# Changing a minibinder against a VapC ribonuclease

The target is a VapC toxin family PIN domain ribonuclease from a Gammaproteobacteria bacterium.

Target sequence: MIDDKVIVLDNSINSRLLWPDSADPKNNQYALYIIQQAEQNSVFYVPTIWHYELTQVAYKLTKSGEVTQADAQNYFNLIALLPIKTDLRSHSDCSASTYSLSLQYNLSIYDAAYLELSLRLGAPLASNDKGLKKAAQKAGVVIFA

Starting binder sequence: SLRSELFDAWSKLNGGNIEDPQEQLRALTQVFRLLLELFESDGGEDYASVLAALSDDDAARRRRRRF

Backbone model:
Amino acid sequence: MIDDKVIVLDNSINSRLLWPDSADPKNNQYALYIIQQAEQNSVFYVPTIWHYELTQVAYKLTKSGEVTQADAQNYFNLIALLPIKTDLRSHSDCSASTYSLSLQYNLSIYDAAYLELSLRLGAPLASNDKGLKKAAQKAGVVIFA
Amino acid sequence: SLRSELFDAWSKLNGGNIEDPQEQLRALTQVFRLLLELFESDGGEDYASVLAALSDDDAARRRRRRF
């Protein structure tokens, strides 16, 4: 049994540390609330793609001029302080499950990776992504509250 | 001021003197909270400007912008 303080973390949460949501301030407050769970000994599990998504967001904001390279490096340093654990399951084992979940819940493969991880670990999902949250709820995954 | 509070919180975190991981996390979340408060303020600073000041990039940019 995985530690009952496990939370599957979506990039829509940690991205708020680099770039707040100006359109929906509640997304910023939820992100802060989730990150604060680390103070309560929660651990954040992520699929491998989370690392690429994290880097892509920082790169895109840098290329657009919205943040500097120094800002992005500062963000990476802050992320390194968080209790992140990467899912070590074989990618070949995950592809069949993520493909099935994508078809079943109309998700991208990348979103299905988060849903699959939450299901396999029996862990709640933290996300601001409405499509992923809706699919997770239909699948019986708790959205962390 | 919120900017002064943020710089103080950042200095504690970035100073490298915190050995307790839990206190390190509390410092991180305090920085995040203060950044969000500044983002929402009517003080005229944008988030990118505030974040740049925390990275010491603003001090380096001021030296490079010498007149």

All structures and binding outcomes here are computational estimates, and none has been measured.

## Step 1: Trp10→Leu + Leu13→Phe + Gln22→Lys + Ala48→Asn

Are these changes to the starting binder likely to harm binding?

Prediction: Yes, likely very harmful. In the starting design, Trp10 rests against target Asn74 and Leu78, Leu13 meets target Leu81, and Gln22 hydrogen-bonds to target Asn41. The variant has no reliable placement, so any disruption of these contacts is conjecture. The starting design stays.

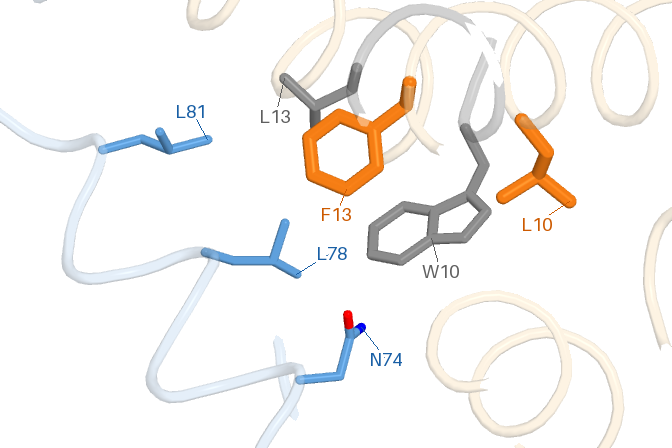
Binder Leu13→Phe and Trp10→Leu beside target Asn74, Leu78 and Leu81, with old side chains gray, new ones orange and target residues blue. Throughout, dashed lines are the polar contacts of just the one model drawn; the text goes by what most predictions agree on, which may be fewer bonds.

## Step 2: Leu13→Phe + Thr29→Leu + Tyr47→Phe + Asp57→Glu

Would this variant hurt the binder's grip?

Prediction: Yes, it is expected to weaken binding greatly, and it is dropped. Binder Thr29 and Tyr47 lose the hydroxyls that hydrogen-bond to target Glu39 and the backbone of target Leu17, respectively. Without a dependable pose, none of the four changes can be singled out.

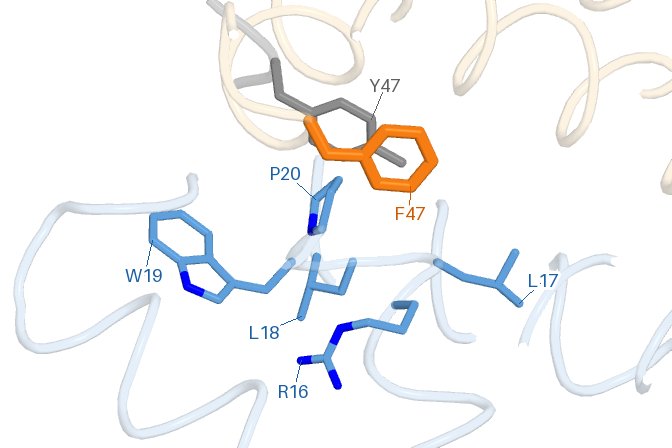
Binder Tyr47→Phe beside target Leu17, Leu18 and Pro20.

## Step 3: Leu13→Ile + Ser55→Trp + Asp57→Phe

Does this combination strengthen, weaken or preserve binding?

Prediction: Weakens, by this estimate. Binder Ser55 only grazes the target, whereas tryptophan lies against target Asp71 and Asn74 and hydrogen-bonds to the former. Binder position 13 trades target Leu81 for Leu78, and position 57 still has no lasting contact. These contacts do not explain the decline. The changes are discarded.

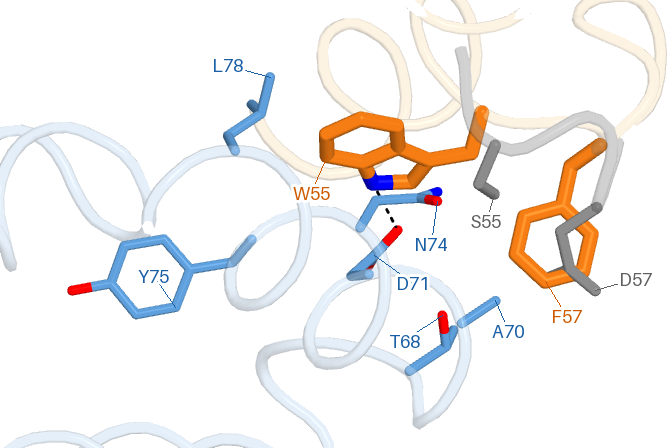
Binder Ser55→Trp and Asp57→Phe with target Ala70, Asp71 and Asn74.

## Step 4: Thr29→Leu + Phe32→Ala + Ser55→Ala

Which label fits these changes: beneficial, detrimental or neutral?

Prediction: Strongly detrimental, so the starting design remains. Binder Phe32, on helix 2, nestles against target Arg16, Leu17, Ala31 and Leu32. Removing its ring plausibly leaves a hydrophobic gap, but the variant cannot be placed with confidence, and two other changes come with it.

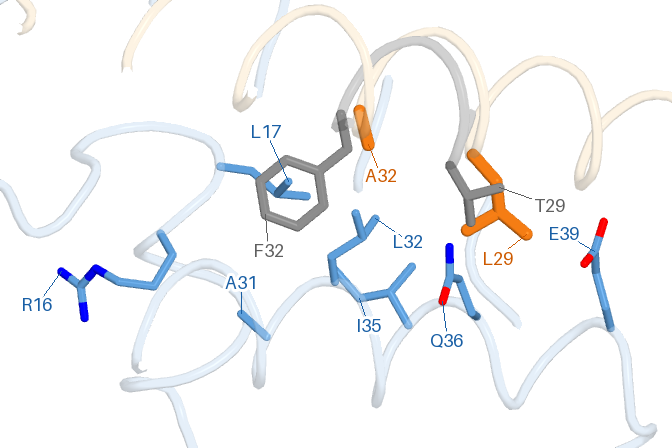
Binder Thr29→Leu and Phe32→Ala near target Leu17, Leu32, Ile35 and Glu39.

## Step 5: Leu28→Ala

Is Leu28→Ala likely to be harmful to binding?

Prediction: No, likely neutral. Binder Leu28 touches target Leu78, Leu81 and Leu82, while alanine reaches only Leu81. Binder Val31 and Phe32 pick up target Leu78, which may compensate, although some other contacts lapse. The change is not kept.

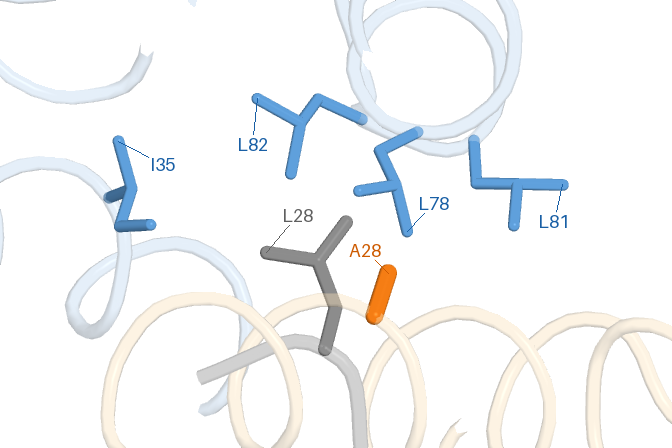
Binder Leu28→Ala beside target Leu78, Leu81 and Leu82.

## Step 6: Gln22→Ser + Gln24→Tyr + Leu51→Tyr + Ser55→Asp

Would these changes loosen the binder's hold?

Prediction: Yes, predicted binding falls sharply, and the variant is set aside. Binder Leu51 and Ser55 lie by target Asp71, so tyrosine might crowd that spot and aspartate might repel its negative charge. No trustworthy pose is available to check either idea.

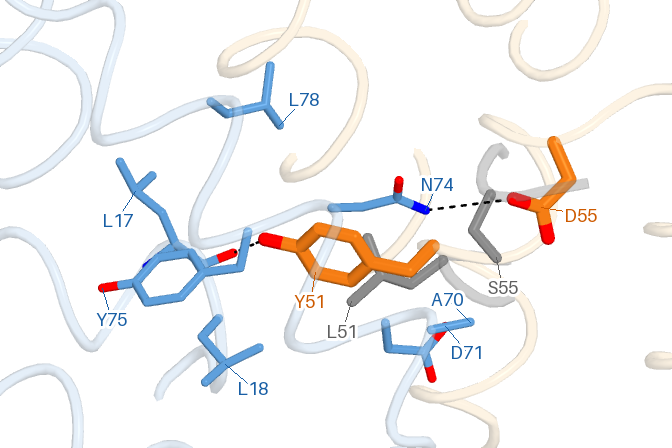
Binder Leu51→Tyr and Ser55→Asp near target Leu18, Asp71 and Asn74.

## Step 7: Leu28→Ala + Arg33→Trp + Tyr47→Met + Leu54→His

What is the best estimate for this set: stronger, weaker or preserved binding?

Prediction: Much weaker, by this estimate, with an uncertain pose. Leu28→Ala is tolerated alone, so suspicion falls on its companions or the combination. Replacing binder Arg33, which contacts target Leu32, or the Tyr47 ring, which contacts target Leu18 and Pro20, could matter. Nothing carries forward.

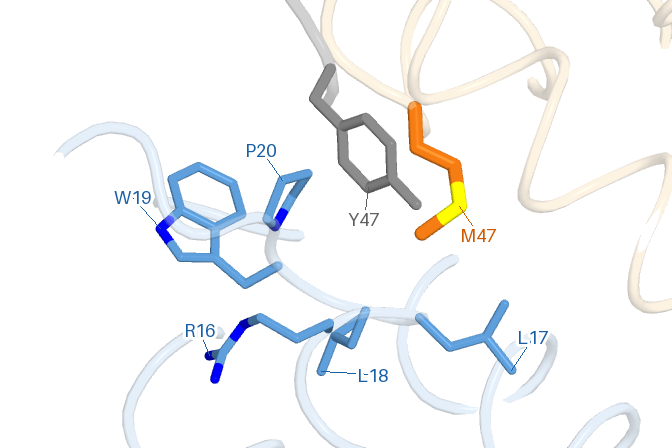
Binder Tyr47→Met, overlaid on the earlier design's pose, beside target Leu17, Leu18 and Pro20.

## Step 8: Ala52→His

Is Ala52→His beneficial, detrimental or neutral?

Prediction: Beneficial. Binder Ala52, on helix 3, scarcely reaches target Asp71. Histidine hydrogen-bonds to that carboxylate and leans on target Val67 and Thr68. A longer side chain that can donate a hydrogen bond seems to suit this acidic spot, even though binder Tyr47 loses its bond to the target backbone. This becomes the best design so far.

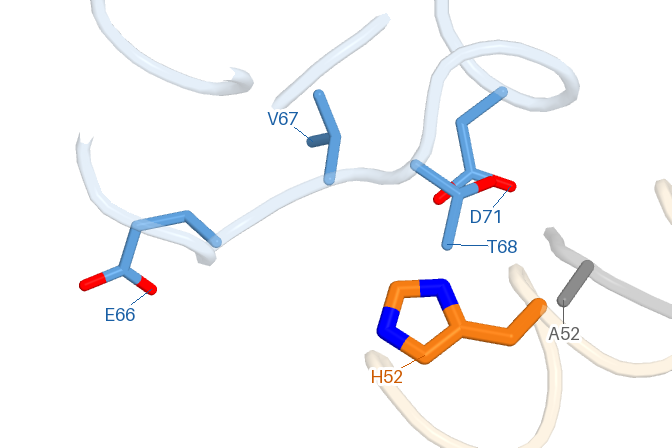
Binder Ala52→His beside target Val67, Thr68 and Asp71.

## Step 9: Thr29→Leu + Leu35→Met + Leu51→Gln + Ser55→Ala

Is this combination likely to damage binding?

Prediction: No, likely beneficial, and all four changes carry forward. Binder Leu29 gives up threonine's hydrogen bond but still sits against target Ile35, Gln36 and Glu39. Binder Gln51 keeps contact with target Asp71 and adds a hydrogen bond to the backbone of target Leu18, which a leucine side chain cannot make.

Binder Ala55 loses serine's bonds to target Asp71 and Asn74 yet touches both, while binder Met35 makes no stable contact. Binder Asp58 gains a hydrogen bond to target Asn77. The new bonds may help, but no change is isolated. Thr29→Leu and Ser55→Ala also appear in step 4, which points toward Phe32→Ala as the problem there.

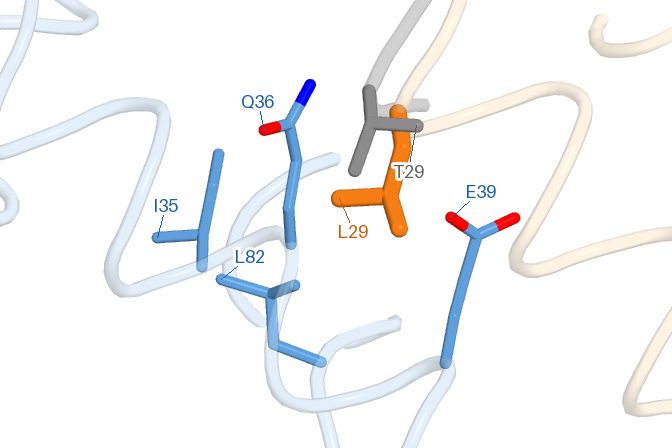
Binder Thr29→Leu beside target Ile35, Gln36 and Glu39.

## Step 10: Leu28→Tyr + Tyr47→Leu + Leu54→Gln + Arg62→Lys

Would this variant weaken the grip on the target?

Prediction: Yes, computed binding drops steeply, and no pose is convincing. Tyrosine may be too bulky where binder Leu28 meets three target leucines. The binder also gives up its ring against target Pro20 and its arginine against target Asn77. The best design so far stays.

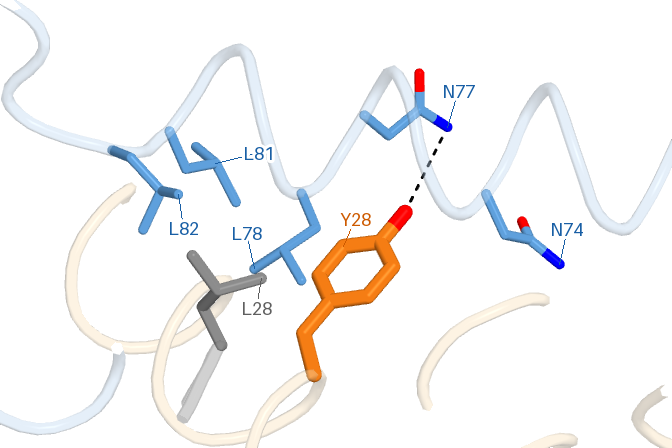
Binder Leu28→Tyr beside target Leu78, Leu81 and Leu82.

## Step 11: Ile18→Pro + Leu38→Ile + Tyr47→Phe

Should these changes strengthen, weaken or preserve binding?

Prediction: Strengthen it, by this estimate, and all three are kept. Binder Phe47 rests on target Pro20 as tyrosine does, so the hydroxyl appears dispensable. Binder positions 18 and 38 have no persistent target contact before or after. Proline might stiffen the loop at position 18, but the contacts leave the gain unexplained.

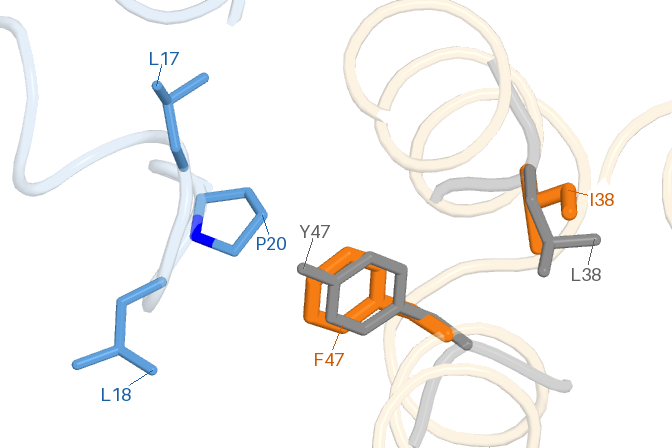
Binder Tyr47→Phe and Leu38→Ile with target Leu17, Leu18 and Pro20.

## Step 12: Pro21→Arg

Which describes Pro21→Arg: beneficial, detrimental or neutral?

Prediction: Neutral. Binder Pro21, on helix 2, has no regular target partner, while arginine hydrogen-bonds to the backbone of target Leu81. The cost of ordering a flexible side chain may offset that bond. Proline stays.

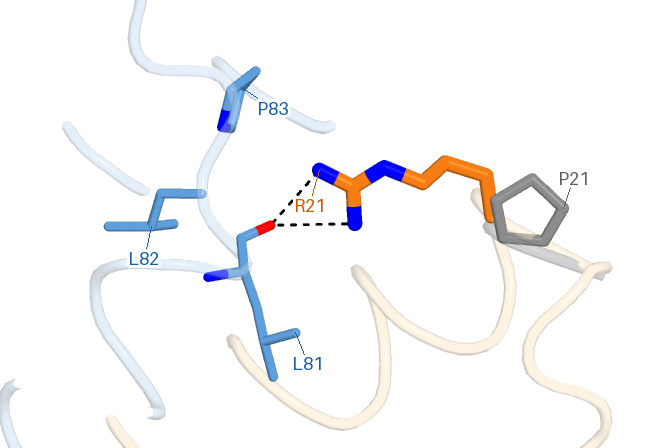
Binder Pro21→Arg beside target Leu81, Leu82 and Pro83.

## Step 13: Trp10→Val + Arg33→Tyr + Leu36→Phe + Phe47→Ala

Is this set likely to be harmful to binding?

Prediction: Yes, likely very harmful, and it is dropped. Binder Phe36 reaches more of the target than leucine does, and Tyr33 still meets target Leu32. However, binder Val10 and Ala47 let go of target Leu78 and Pro20, the pose moves, and binder His52 loses its hydrogen bond. Added rings apparently fail to make up for those removed.

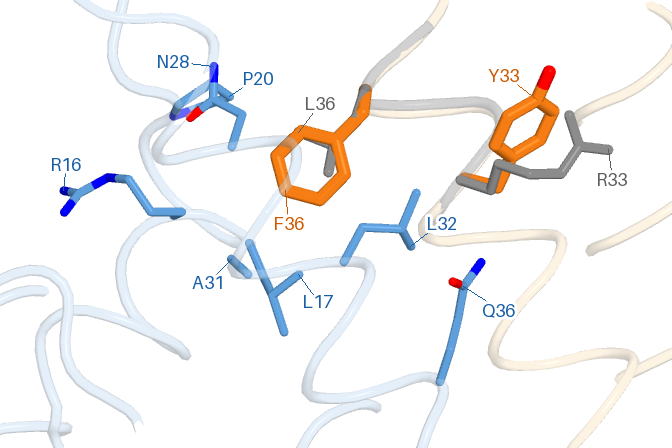
Binder Leu36→Phe and Arg33→Tyr near target Leu17, Pro20, Asn28 and Leu32.

## Step 14: Trp10→Tyr + Leu13→Glu + Leu25→Met + Leu29→Lys

Would these changes hurt the binder's hold?

Prediction: Yes, modelled binding is far weaker, so none is kept. Binder Glu13 and Lys29 put charges where leucines lie near target Leu81 and Ile35, respectively. Burying charge there could be costly, even with target Glu39 near the lysine, but the pose is too uncertain to tell.

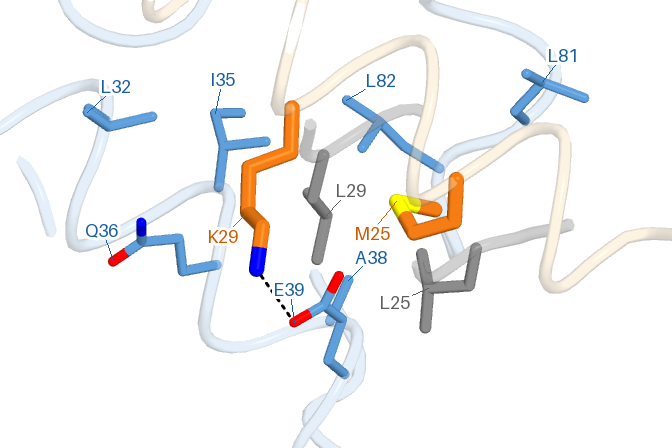
Binder Leu29→Lys and Leu25→Met near target Ile35, Ala38 and Glu39.

## Step 15: Trp10→Asn

Does Trp10→Asn strengthen, weaken or preserve binding?

Prediction: Weakens, by this estimate. Binder Trp10 reaches from helix 1 to target Leu78, and the small, polar asparagine loses that contact. Binder Leu13 settles against target Leu81, apparently without making up the difference. This lone change suggests that tryptophan's broad nonpolar surface matters, and Trp10 stays.

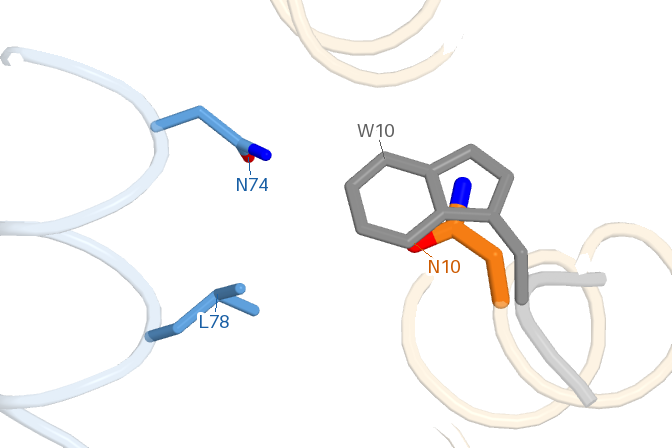
Binder Trp10→Asn beside target Asn74 and Leu78.

## Step 16: Leu13→Ile + Gln51→Glu + Arg62→His

Is this trio beneficial, detrimental or neutral?

Prediction: Strongly detrimental. Binder Glu51 loses glutamine's bond to the backbone of target Leu18 and brings a negative charge close to target Asp71. Binder His62 lacks arginine's contact with target Asn77, while Ile13 meets target Leu81 in a displaced pose. Repulsion is a plausible contributor, though it is not tested alone. The variant is discarded.

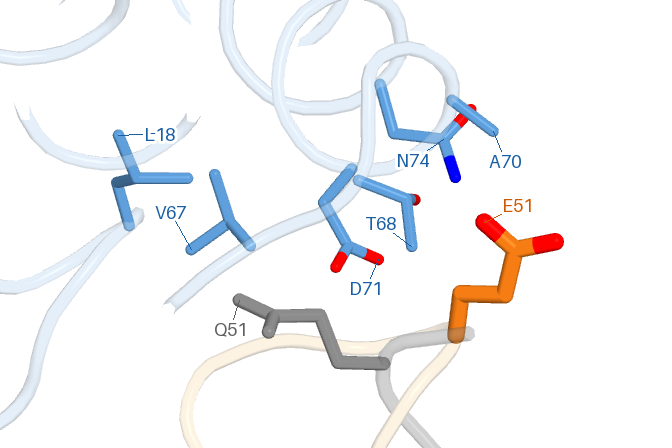
Binder Gln51→Glu beside target Leu18 and Asp71.

## Step 17: Leu13→Tyr + Phe32→Ala + Arg33→Ala

Are these changes likely to impair binding?

Prediction: Yes, likely harmful, and they are left behind. Binder Phe32 spans target Leu17, Ile35 and Leu78, whereas alanine only brushes the surface. Binder Tyr13 engages target Leu78 and Leu81, and Ala33 retains target Leu32. As in step 4, the missing ring is the leading suspect.

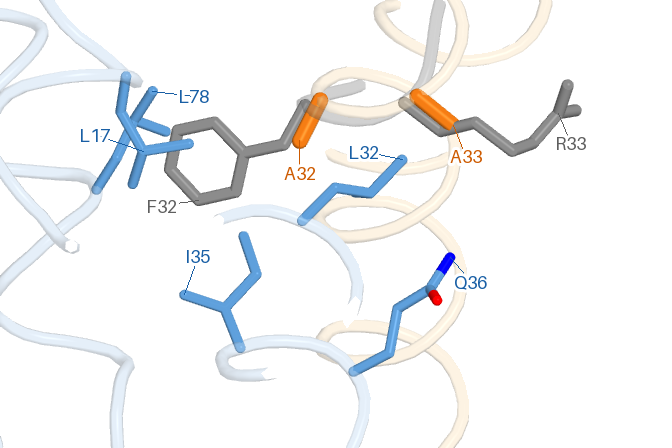
Binder Phe32→Ala and Arg33→Ala near target Leu17, Leu32, Ile35 and Leu78.

## Step 18: Trp10→Asn + Pro21→Arg + Arg33→Ala

Would this variant hurt the binder's grip?

Prediction: Yes, weaker binding is expected. Binder Asn10 again loses target Leu78, Arg21 only skims target Leu81, and Ala33 keeps contact with target Leu32. Trp10→Asn is unfavorable alone and could account for the decline, leaving the effect of Arg33→Ala unresolved. These changes are not kept.

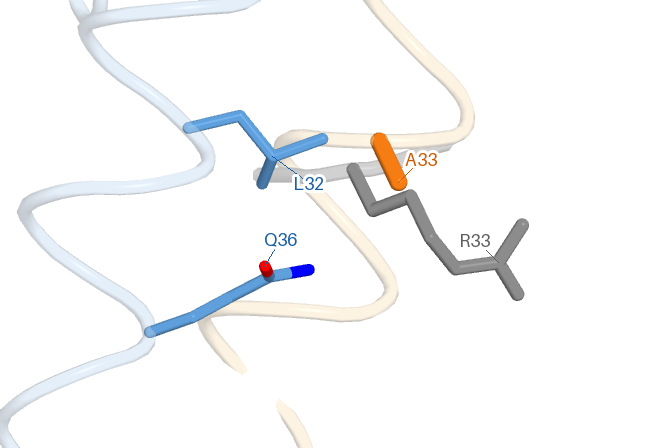
Binder Arg33→Ala beside target Leu32 and Gln36.

## The resulting design

The best design overall comes from step 11 and carries Ile18→Pro + Thr29→Leu + Leu35→Met + Leu38→Ile + Tyr47→Phe + Leu51→Gln + Ala52→His + Ser55→Ala. It is predicted to bind far better than the start, with a confidently modelled interface.

Final binder sequence: SLRSELFDAWSKLNGGNPEDPQEQLRALLQVFRLMLEIFESDGGEDFASVQHALADDDAARRRRRRF

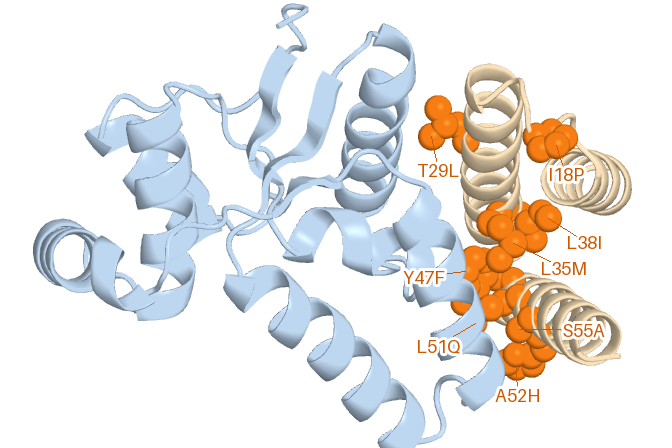
The final complex, with the target pale blue, the binder pale orange and side chains that differ from the start as orange spheres.

## What this target wants from a binder

The predictions favor large nonpolar side chains on the target's hydrophobic surface: binder Trp10 on target Leu78, Phe32 among target Leu17, Ile35 and Leu78, and a ring at binder position 47 on target Pro20. Only Trp10 is supported by a change made alone. Binder Leu25, Leu28, Leu29, Leu36 and Phe39 extend the contact along helix 2, although position 28 tolerates alanine in the starting design.

Around target Asp71, the predictions favor hydrogen-bond donors on binder helix 3, most clearly His52. Binder Gln51 and a small Ala55 belong to a favorable group of changes, while binder Asp58 and Arg62 meet target Asn77.

The predictions disfavor variants that strip away the rings at binder positions 10, 32 or 47, place acids at binder positions 51 or 55 near target Asp71, or add charges beside the hydrophobic surface. Most of that evidence comes from combined changes, and an extra contact or hydrogen bond does not by itself ensure better predicted binding.